Scientist: How does a small binder cover exposed methionine and aromatic side chains when charged residues surround them? That is the problem at this site on a PIN domain-containing protein from Thermoprotei.

The target is: MEKSVIVDTYTILAMAYGELTKRGEEVMSGIRSGIYEGVIPSTVVFEFIVHWLRSKIPSLKSIDEARTFLFTYFKVNELTSDDFIESAKIKKEGDEILAKEMNGRRLSIVDSTIIHLAKKLGVGIITGDKDLTLVARKLGVEIIW

The starting minibinder is: MELLEDEGDYKIYRVTAPMPGSEDGEMVTLDFEVNITDDNVYVKVYEVDADGNETLVLDQVYDRADVDLDEKLVRWLWFLVFVVTADLHLARQ

A model of the two together, with the target as the first chain:
């Protein structure tokens, strides 16, 4: 039985730019080898491709190559309308948590779906994003970084 | 990842990595030929078979500003392993 982990956009970008921590490298290497199952919600696919379109991640020379990379190494969870309803509840809680710690900060829709999926599947999230980390931990979700 | 040659601006790395979707733990050996100039980083990747034969599987140029050449070069090359192995996997379907 392989261990599943939710991967966020921050972590995929950190890998693409050579900026993973040692722990991040170990987990991503495990995903490459199949020891770990790397799961991404479809919102992460959207956010990653938007970033590629805007910034042209140098190691990915075409949108087809970016698509191939994502679909080869990650299990995409197709979010349902019910998943978005639950994610909206997470977003409300996350916005309140961040407002207490950081004026004007809000939990993104994508991060809300990441936390929802992590709770739904009972697995941790690999991320170095500070807002996601703060909210996920407050809501009882394990962070790997 | 093993550094096979290091001439400063010319480096060869070798990695043996598992292929995606491999039920048998299939491995691929890749040699990364990295040539660094003032403006660019040139990367050629070869698949190396058991007999030592090389097949070019990536030949790309990157803007030097987009590649951190110090400690991060090897980490960045590991990302290219993901890209190359994904491309090889798709081509073999």
């Amino acid at each position: 039985m392989e261990k599943s982990v939710i991967v966020d956009t921050y972590t995929i970008l950190a890998m693409a730019y050579g900026e993973l921590t040692k722990r991040g490298e170990e987990v991503m290497s495990g995903i490459r080898s199949g020891i770990y199952e790397g799961v991404i919600p479809s919102t992460v696919v959207f956010e990653f491709i938007v970033h590629w379109l805007r910034s042209k991640i140098p190691s990915l020379k075409s949108i087809d190559e970016a698509r191939t990379f994502l679909f080869t190494y990650f299990k995409v969870n197709e979010l349902t309308s019910d998943d978005f309803i639950e994610s909206a509840k997470i977003k409300k809680e996350g916005d309140e948590i961040l407002a207490k710690e950081m004026n004007g900060r809000r939990l993104s829709i994508v991060d809300s779906t990441i936390i929802h999926l992590a709770k739904k599947l009972g697995v941790g999230i690999i991320t170095g994003d500070k807002d996601l980390t703060l909210v996920a931990r407050k809501l009882g979700v394990e962070i790997i970084w | 990842m093993e550094l096979l040659e290091d001439e400063g601006d010319y480096k060869i790395y070798r990695v043996t990595a598992p292929m995606p979707g491999s039920e048998d733990g299939e491995m691929v050996t890749l040699d990364f030929e990295v040539n660094i100039t003032d403006d660019n980083v040139y990367v050629k990747v070869y698949e190396v078979d058991a007999d030592g034969n090389e097949t070019l599987v990536l030949d790309q140029v990157y803007d030097r500003a987009d590649v951190d050449l110090d400690e991060k070069l090897v980490r960045w090359l590991w990302f290219l392993v993901f890209v190359v192995t994904a491309d090889l996997h798709l081509a073999r379907q």

Colleague: It approaches with a helix, flanked by strands and loops. All structures and binding effects here are computed, not measured. Each candidate is compared with its parent, the best design so far.

Scientist: What does P20W do in the binder's loop?

Colleague: It gives a large predicted loss. Proline rests against target T72 and Y73, whereas the mutant cannot be placed reliably. Tryptophan may be too bulky, or the loop may need proline's rigidity.

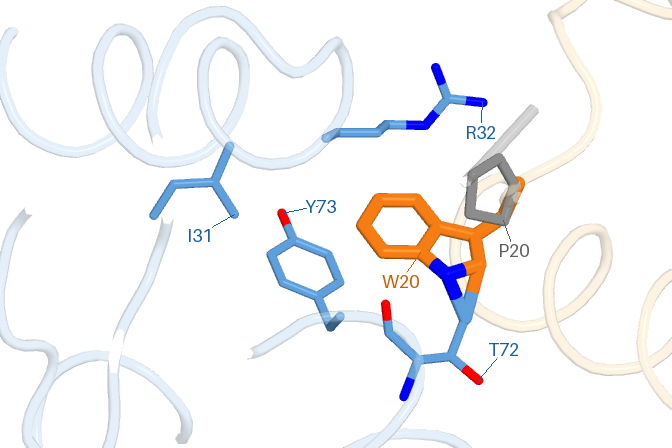
P20W near target R32, T72 and Y73, with the old side chain gray, the new one orange and target residues blue. In every panel, a dashed line is a polar contact in that particular model; some don't hold up in repeat predictions, and the text doesn't count them.

Scientist: And F82Q, on the helix?

Colleague: Another large predicted loss. Phenylalanine sits among target M15, R32, F69 and Y73. Glutamine leaves the binding geometry uncertain, plausibly because an amide suits this greasy patch poorly.

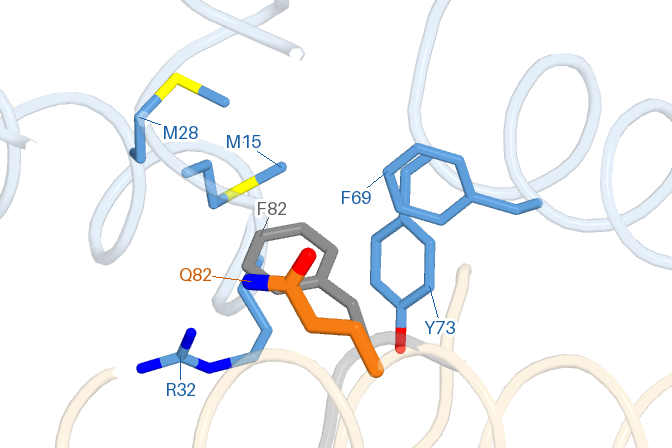
F82Q with target M15, M28, R32, F69 and Y73.

Scientist: What about two loop mutations, P20L/D66V?

Colleague: The predicted loss is large. The parent's proline meets target T72 and Y73, and its aspartate meets target P58. No dependable arrangement emerges for the pair, and neither mutation can be blamed alone.

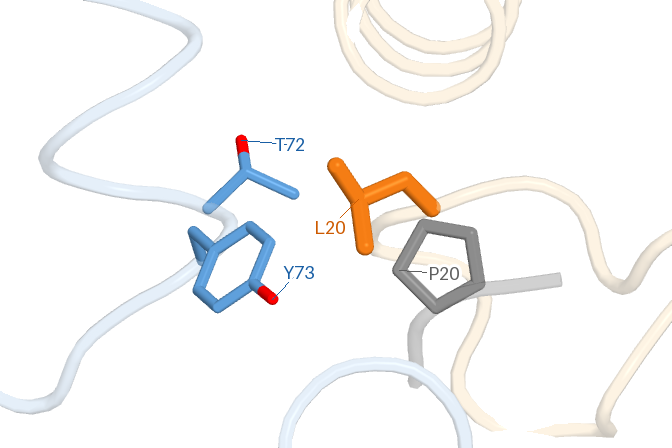
P20L beside target T72 and Y73.

Scientist: How does A86M fare?

Colleague: Predicted binding hardly changes. Methionine keeps alanine's contacts with target T72 and Y73 and adds E65, T68 and F69. Packing against target K61 and L60 lessens elsewhere, perhaps cancelling the benefit.

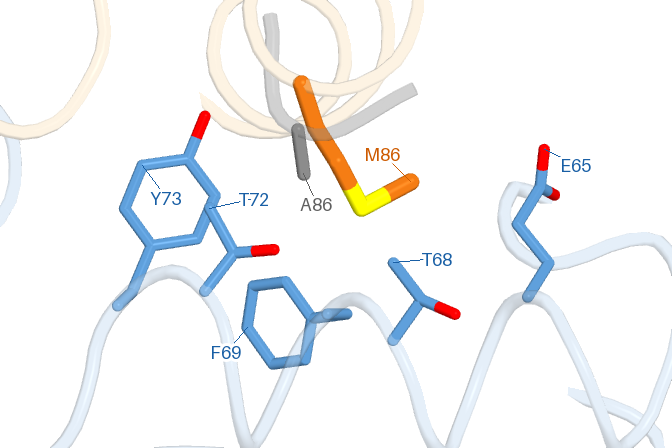
A86M among target E65, T68, F69, T72 and Y73.

Scientist: And F82V?

Colleague: A predicted loss, with no trustworthy pose. Valine is hydrophobic but probably too short to span target M15, F69 and Y73 as the ring does.

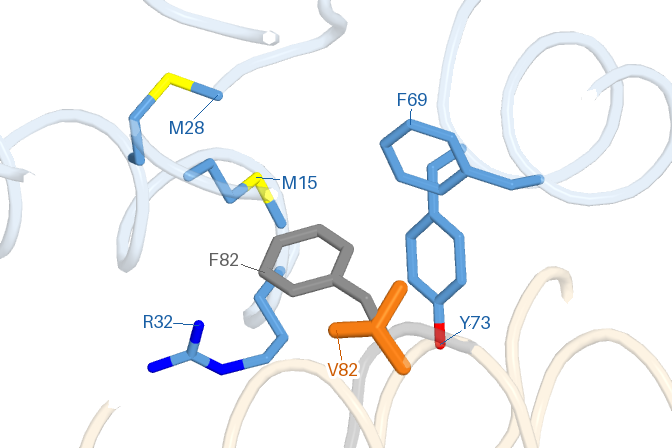
F82V with target M15, M28, R32, F69 and Y73.

Scientist: What happens with L90K, farther along the helix?

Colleague: It brings a large predicted gain and becomes the parent. Lysine lies against target T68 as leucine does, but adds a hydrogen bond, which may suit this polar edge. Binder W78 also shifts from target R32 toward M15, L20 and E25.

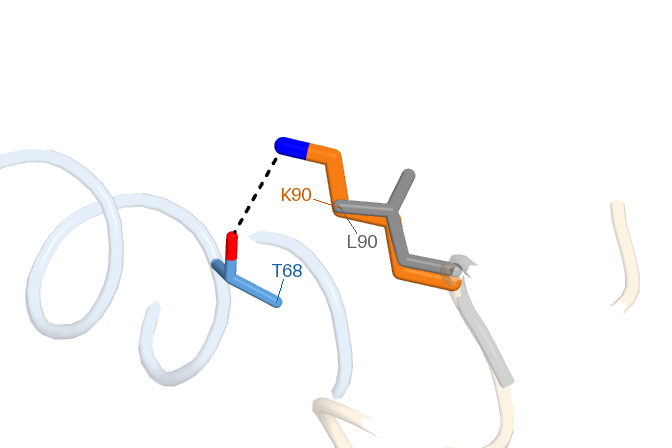
L90K beside target T68.

Scientist: And Y62I/R75E?

Colleague: Together they cause a predicted loss. Isoleucine gives up most of tyrosine's packing on target P58 and K61, while glutamate replaces a salt bridge to target E25 with like charges side by side. Either could hurt.

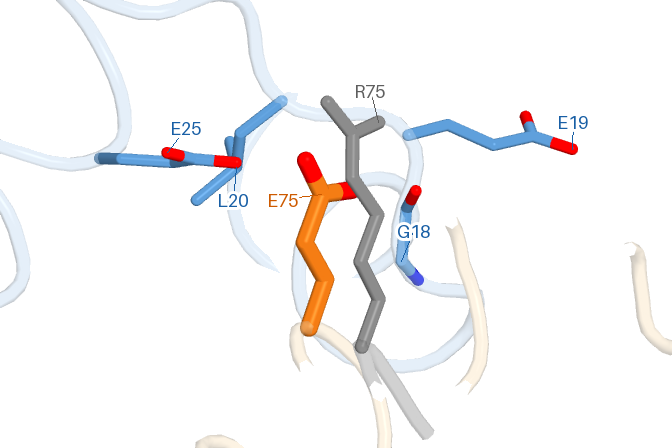
R75E near target G18, E19, L20 and E25.

Scientist: What about R75G alone?

Colleague: The prediction stays level, so it is not kept. Glycine only grazes target M15 and G18, suggesting that arginine's salt bridge to target E25 is dispensable.

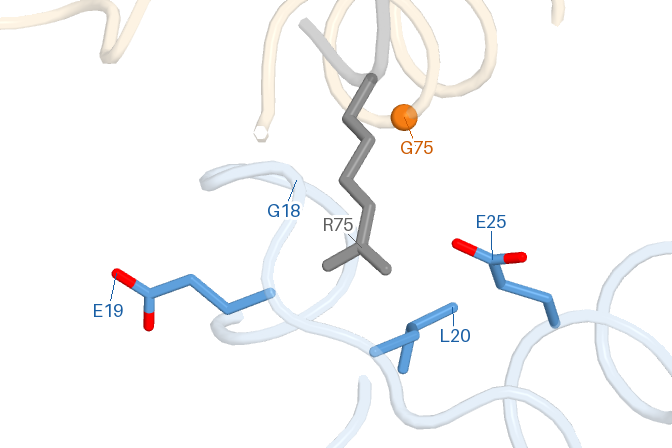
R75G near target G18, E19, L20 and E25.

Scientist: How about L58R, on a strand?

Colleague: That is a predicted gain, and it carries forward. Leucine has no consistent partner, whereas arginine reaches the backbone of target S59 and forms a salt bridge with target E65. These may outweigh the like charge of target K61 nearby.

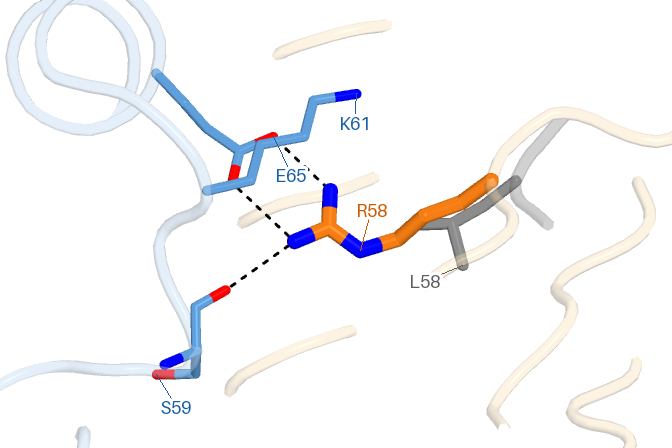
L58R with target S59, K61 and E65.

Scientist: And A17G/R58L?

Colleague: Little predicted change, and the parent stays. Binder position 17 brushes target R32 either way, while arginine's bonds to target S59 and E65 vanish. The contacts do not explain why this reversal costs so little.

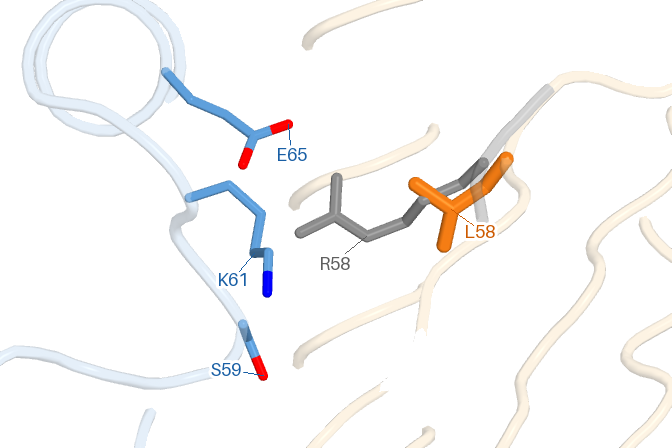
R58L with target S59, K61 and E65.

Scientist: What does V81S do on the helix?

Colleague: A predicted gain makes this candidate the parent. Valine scarcely reaches target R32, but serine hydrogen-bonds to it through both side chain and backbone. A small polar group seems to suit that arginine.

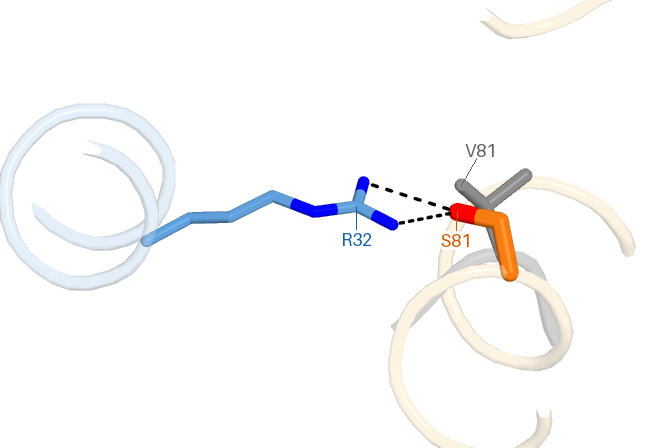
V81S beside target R32.

Scientist: And K72Y/F79V?

Colleague: The pair shows a predicted loss. Tyrosine forfeits lysine's salt bridge to target E19. Valine keeps target M15 and A16 but lacks phenylalanine's reach to S59, L60 and F69. The two effects cannot be separated.

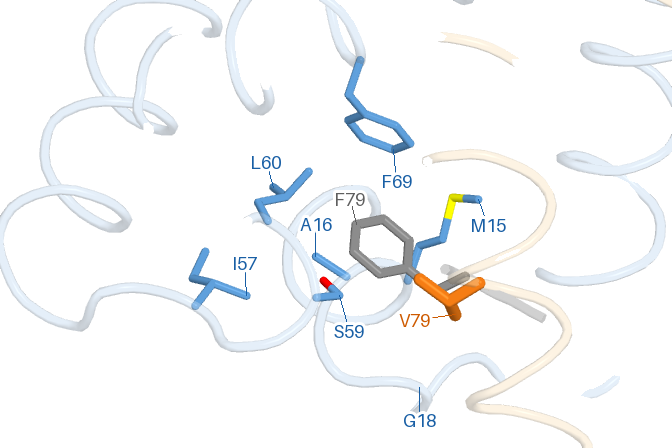
F79V among target M15, A16, S59, L60 and F69.

Scientist: What comes of D68P/R75G?

Colleague: A predicted gain, and both are kept. Proline lightly touches target Y17, where aspartate has no steady contact, and glycine drops the salt bridge to target E25. Binder V61 and Y62 gain hydrogen bonds to target K61 and S59. Since R75G is neutral in an earlier parent, loop stiffening by proline is plausible, but D68P is not tested alone.

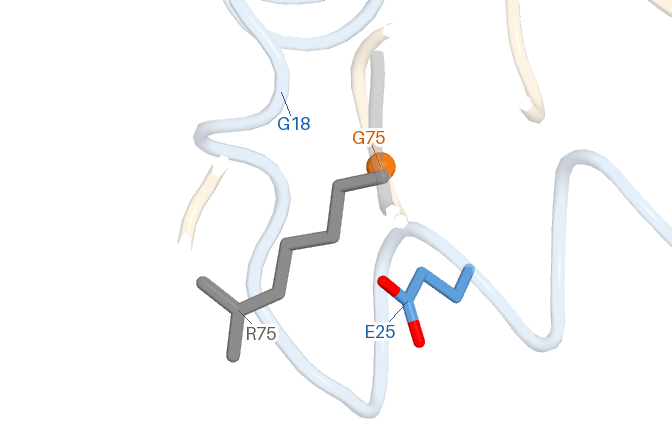
R75G near target G18 and E25.

Scientist: And T85V?

Colleague: Essentially no predicted change. Threonine's hydrogen bond to target R32 goes, and the similarly shaped valine just skims target Y73. The hydroxyl appears optional.

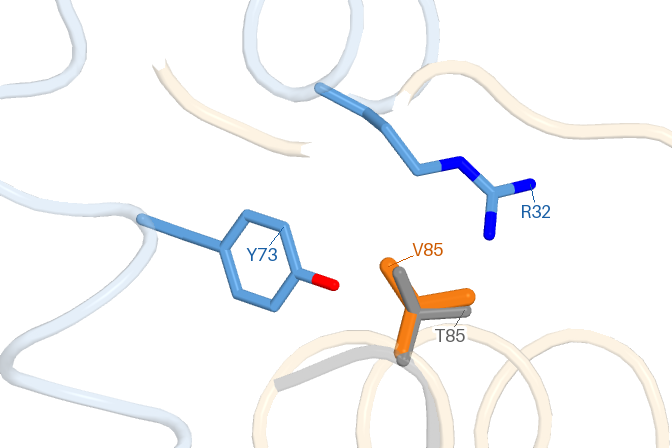
T85V with target R32 and Y73.

Scientist: How does K72I/S81I compare?

Colleague: It comes out as a predicted loss. The salt bridge to target E19 disappears, and simple packing replaces serine's hydrogen bonds to target R32. Both put hydrocarbon near charged groups, so either may contribute.

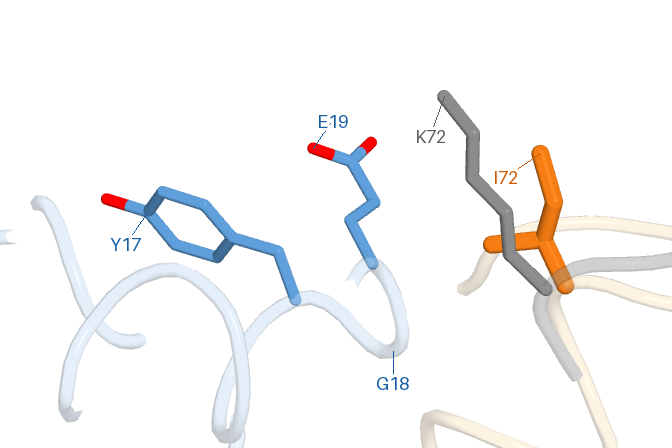
K72I near target Y17, G18 and E19.

Scientist: And S81T/D87L?

Colleague: Predicted binding holds steady. Threonine loses serine's bonds to target R32. Leucine removes a negative charge beside target E65 and packs there and on T68, while binder K90 gains a salt bridge to target D64. These effects may offset each other.

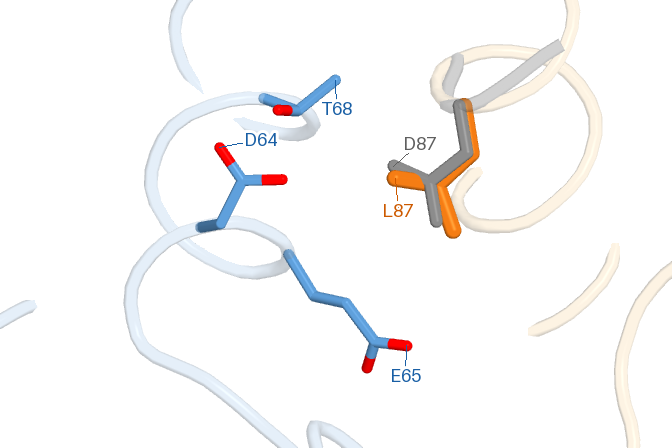
D87L with target D64, E65 and T68.

Scientist: What about T85E?

Colleague: Neither gain nor loss is predicted. Glutamate trades a hydrogen bond to target R32 for a salt bridge, and also bonds to target Y73. The cost of stripping water from its charge might absorb the benefit.

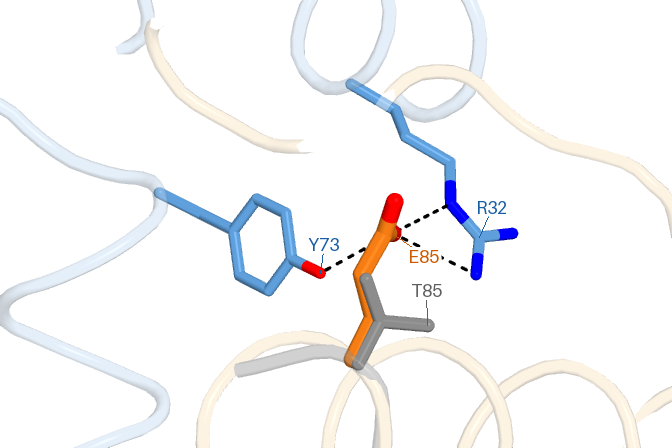
T85E with target R32 and Y73.

Scientist: And W78I/D87L?

Colleague: The prediction is about even. Isoleucine abandons tryptophan's broad contact with target M15, E25, M28 and S29, hardly reaching even R32. Leucine again replaces a like charge with packing at target E65 and T68. It may compensate, or the tryptophan may matter less than its size suggests.

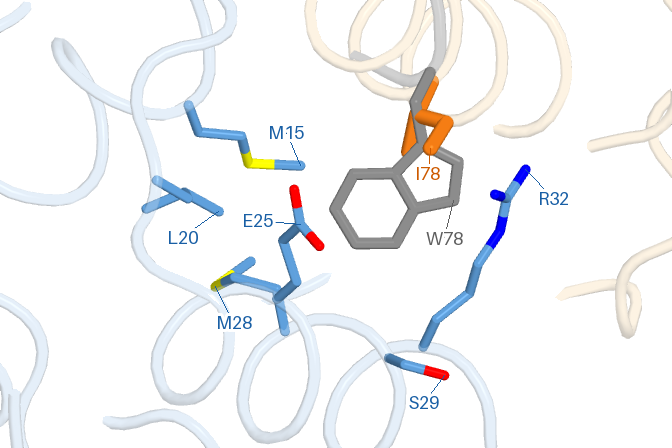
W78I among target M15, E25, M28, S29 and R32.

Scientist: What does R58Y do?

Colleague: It leaves predicted binding much the same. Tyrosine makes only glancing contact with target S59, K61 and E65, so arginine's hydrogen bond and salt bridge seem unnecessary in this parent.

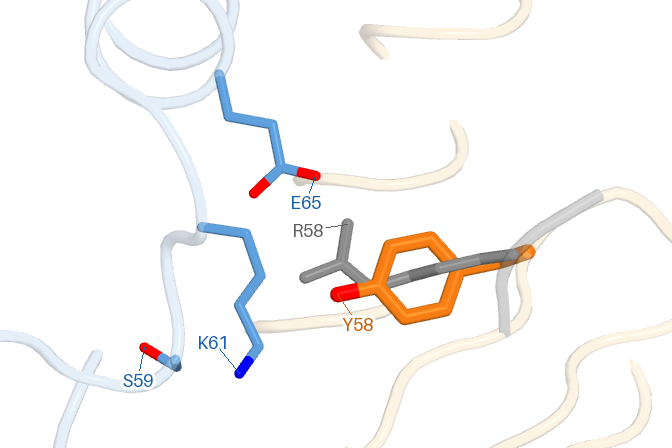
R58Y with target S59, K61 and E65.

Scientist: Which design ranks highest overall?

Colleague: The one carrying L58R/D68P/R75G/V81S/L90K, with a large predicted gain over the start and a confidently modelled interface.

Its sequence is: MELLEDEGDYKIYRVTAPMPGSEDGEMVTLDFEVNITDDNVYVKVYEVDADGNETLVRDQVYDRADVPLDEKLVGWLWFLSFVVTADLHKARQ

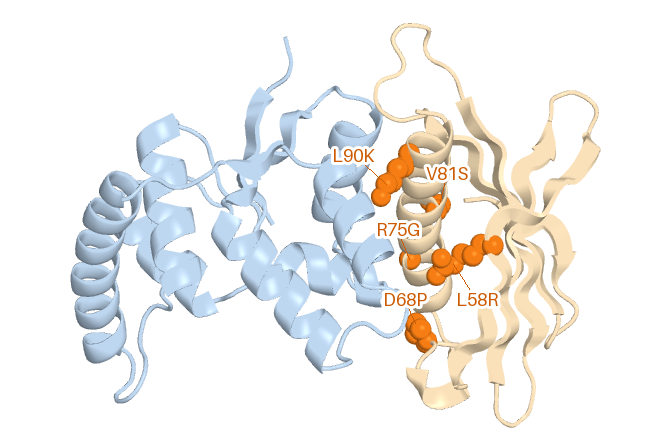
The whole complex, with the target pale blue, the binder pale orange and side chains differing from the start as orange spheres.

Scientist: So what does this target want from a binder?

Colleague: The predictions favor an aromatic F82 against target M15, F69 and Y73, and P20 against target T72 and Y73. They also support keeping binder F79 and Y62 for packing and K72 opposite target E19, though that evidence comes from paired mutations.

Around this core, they favor polar partners: K90 at target T68, a small S81 at target R32 and, less consistently, R58 near target S59 and E65. Binder P68 and G75 are favored together, while positions 85 and 86 tolerate the alternatives tried. The predictions argue against shrinking the central phenylalanines, replacing P20 with a bulky residue and, more tentatively, placing an acid opposite target E25.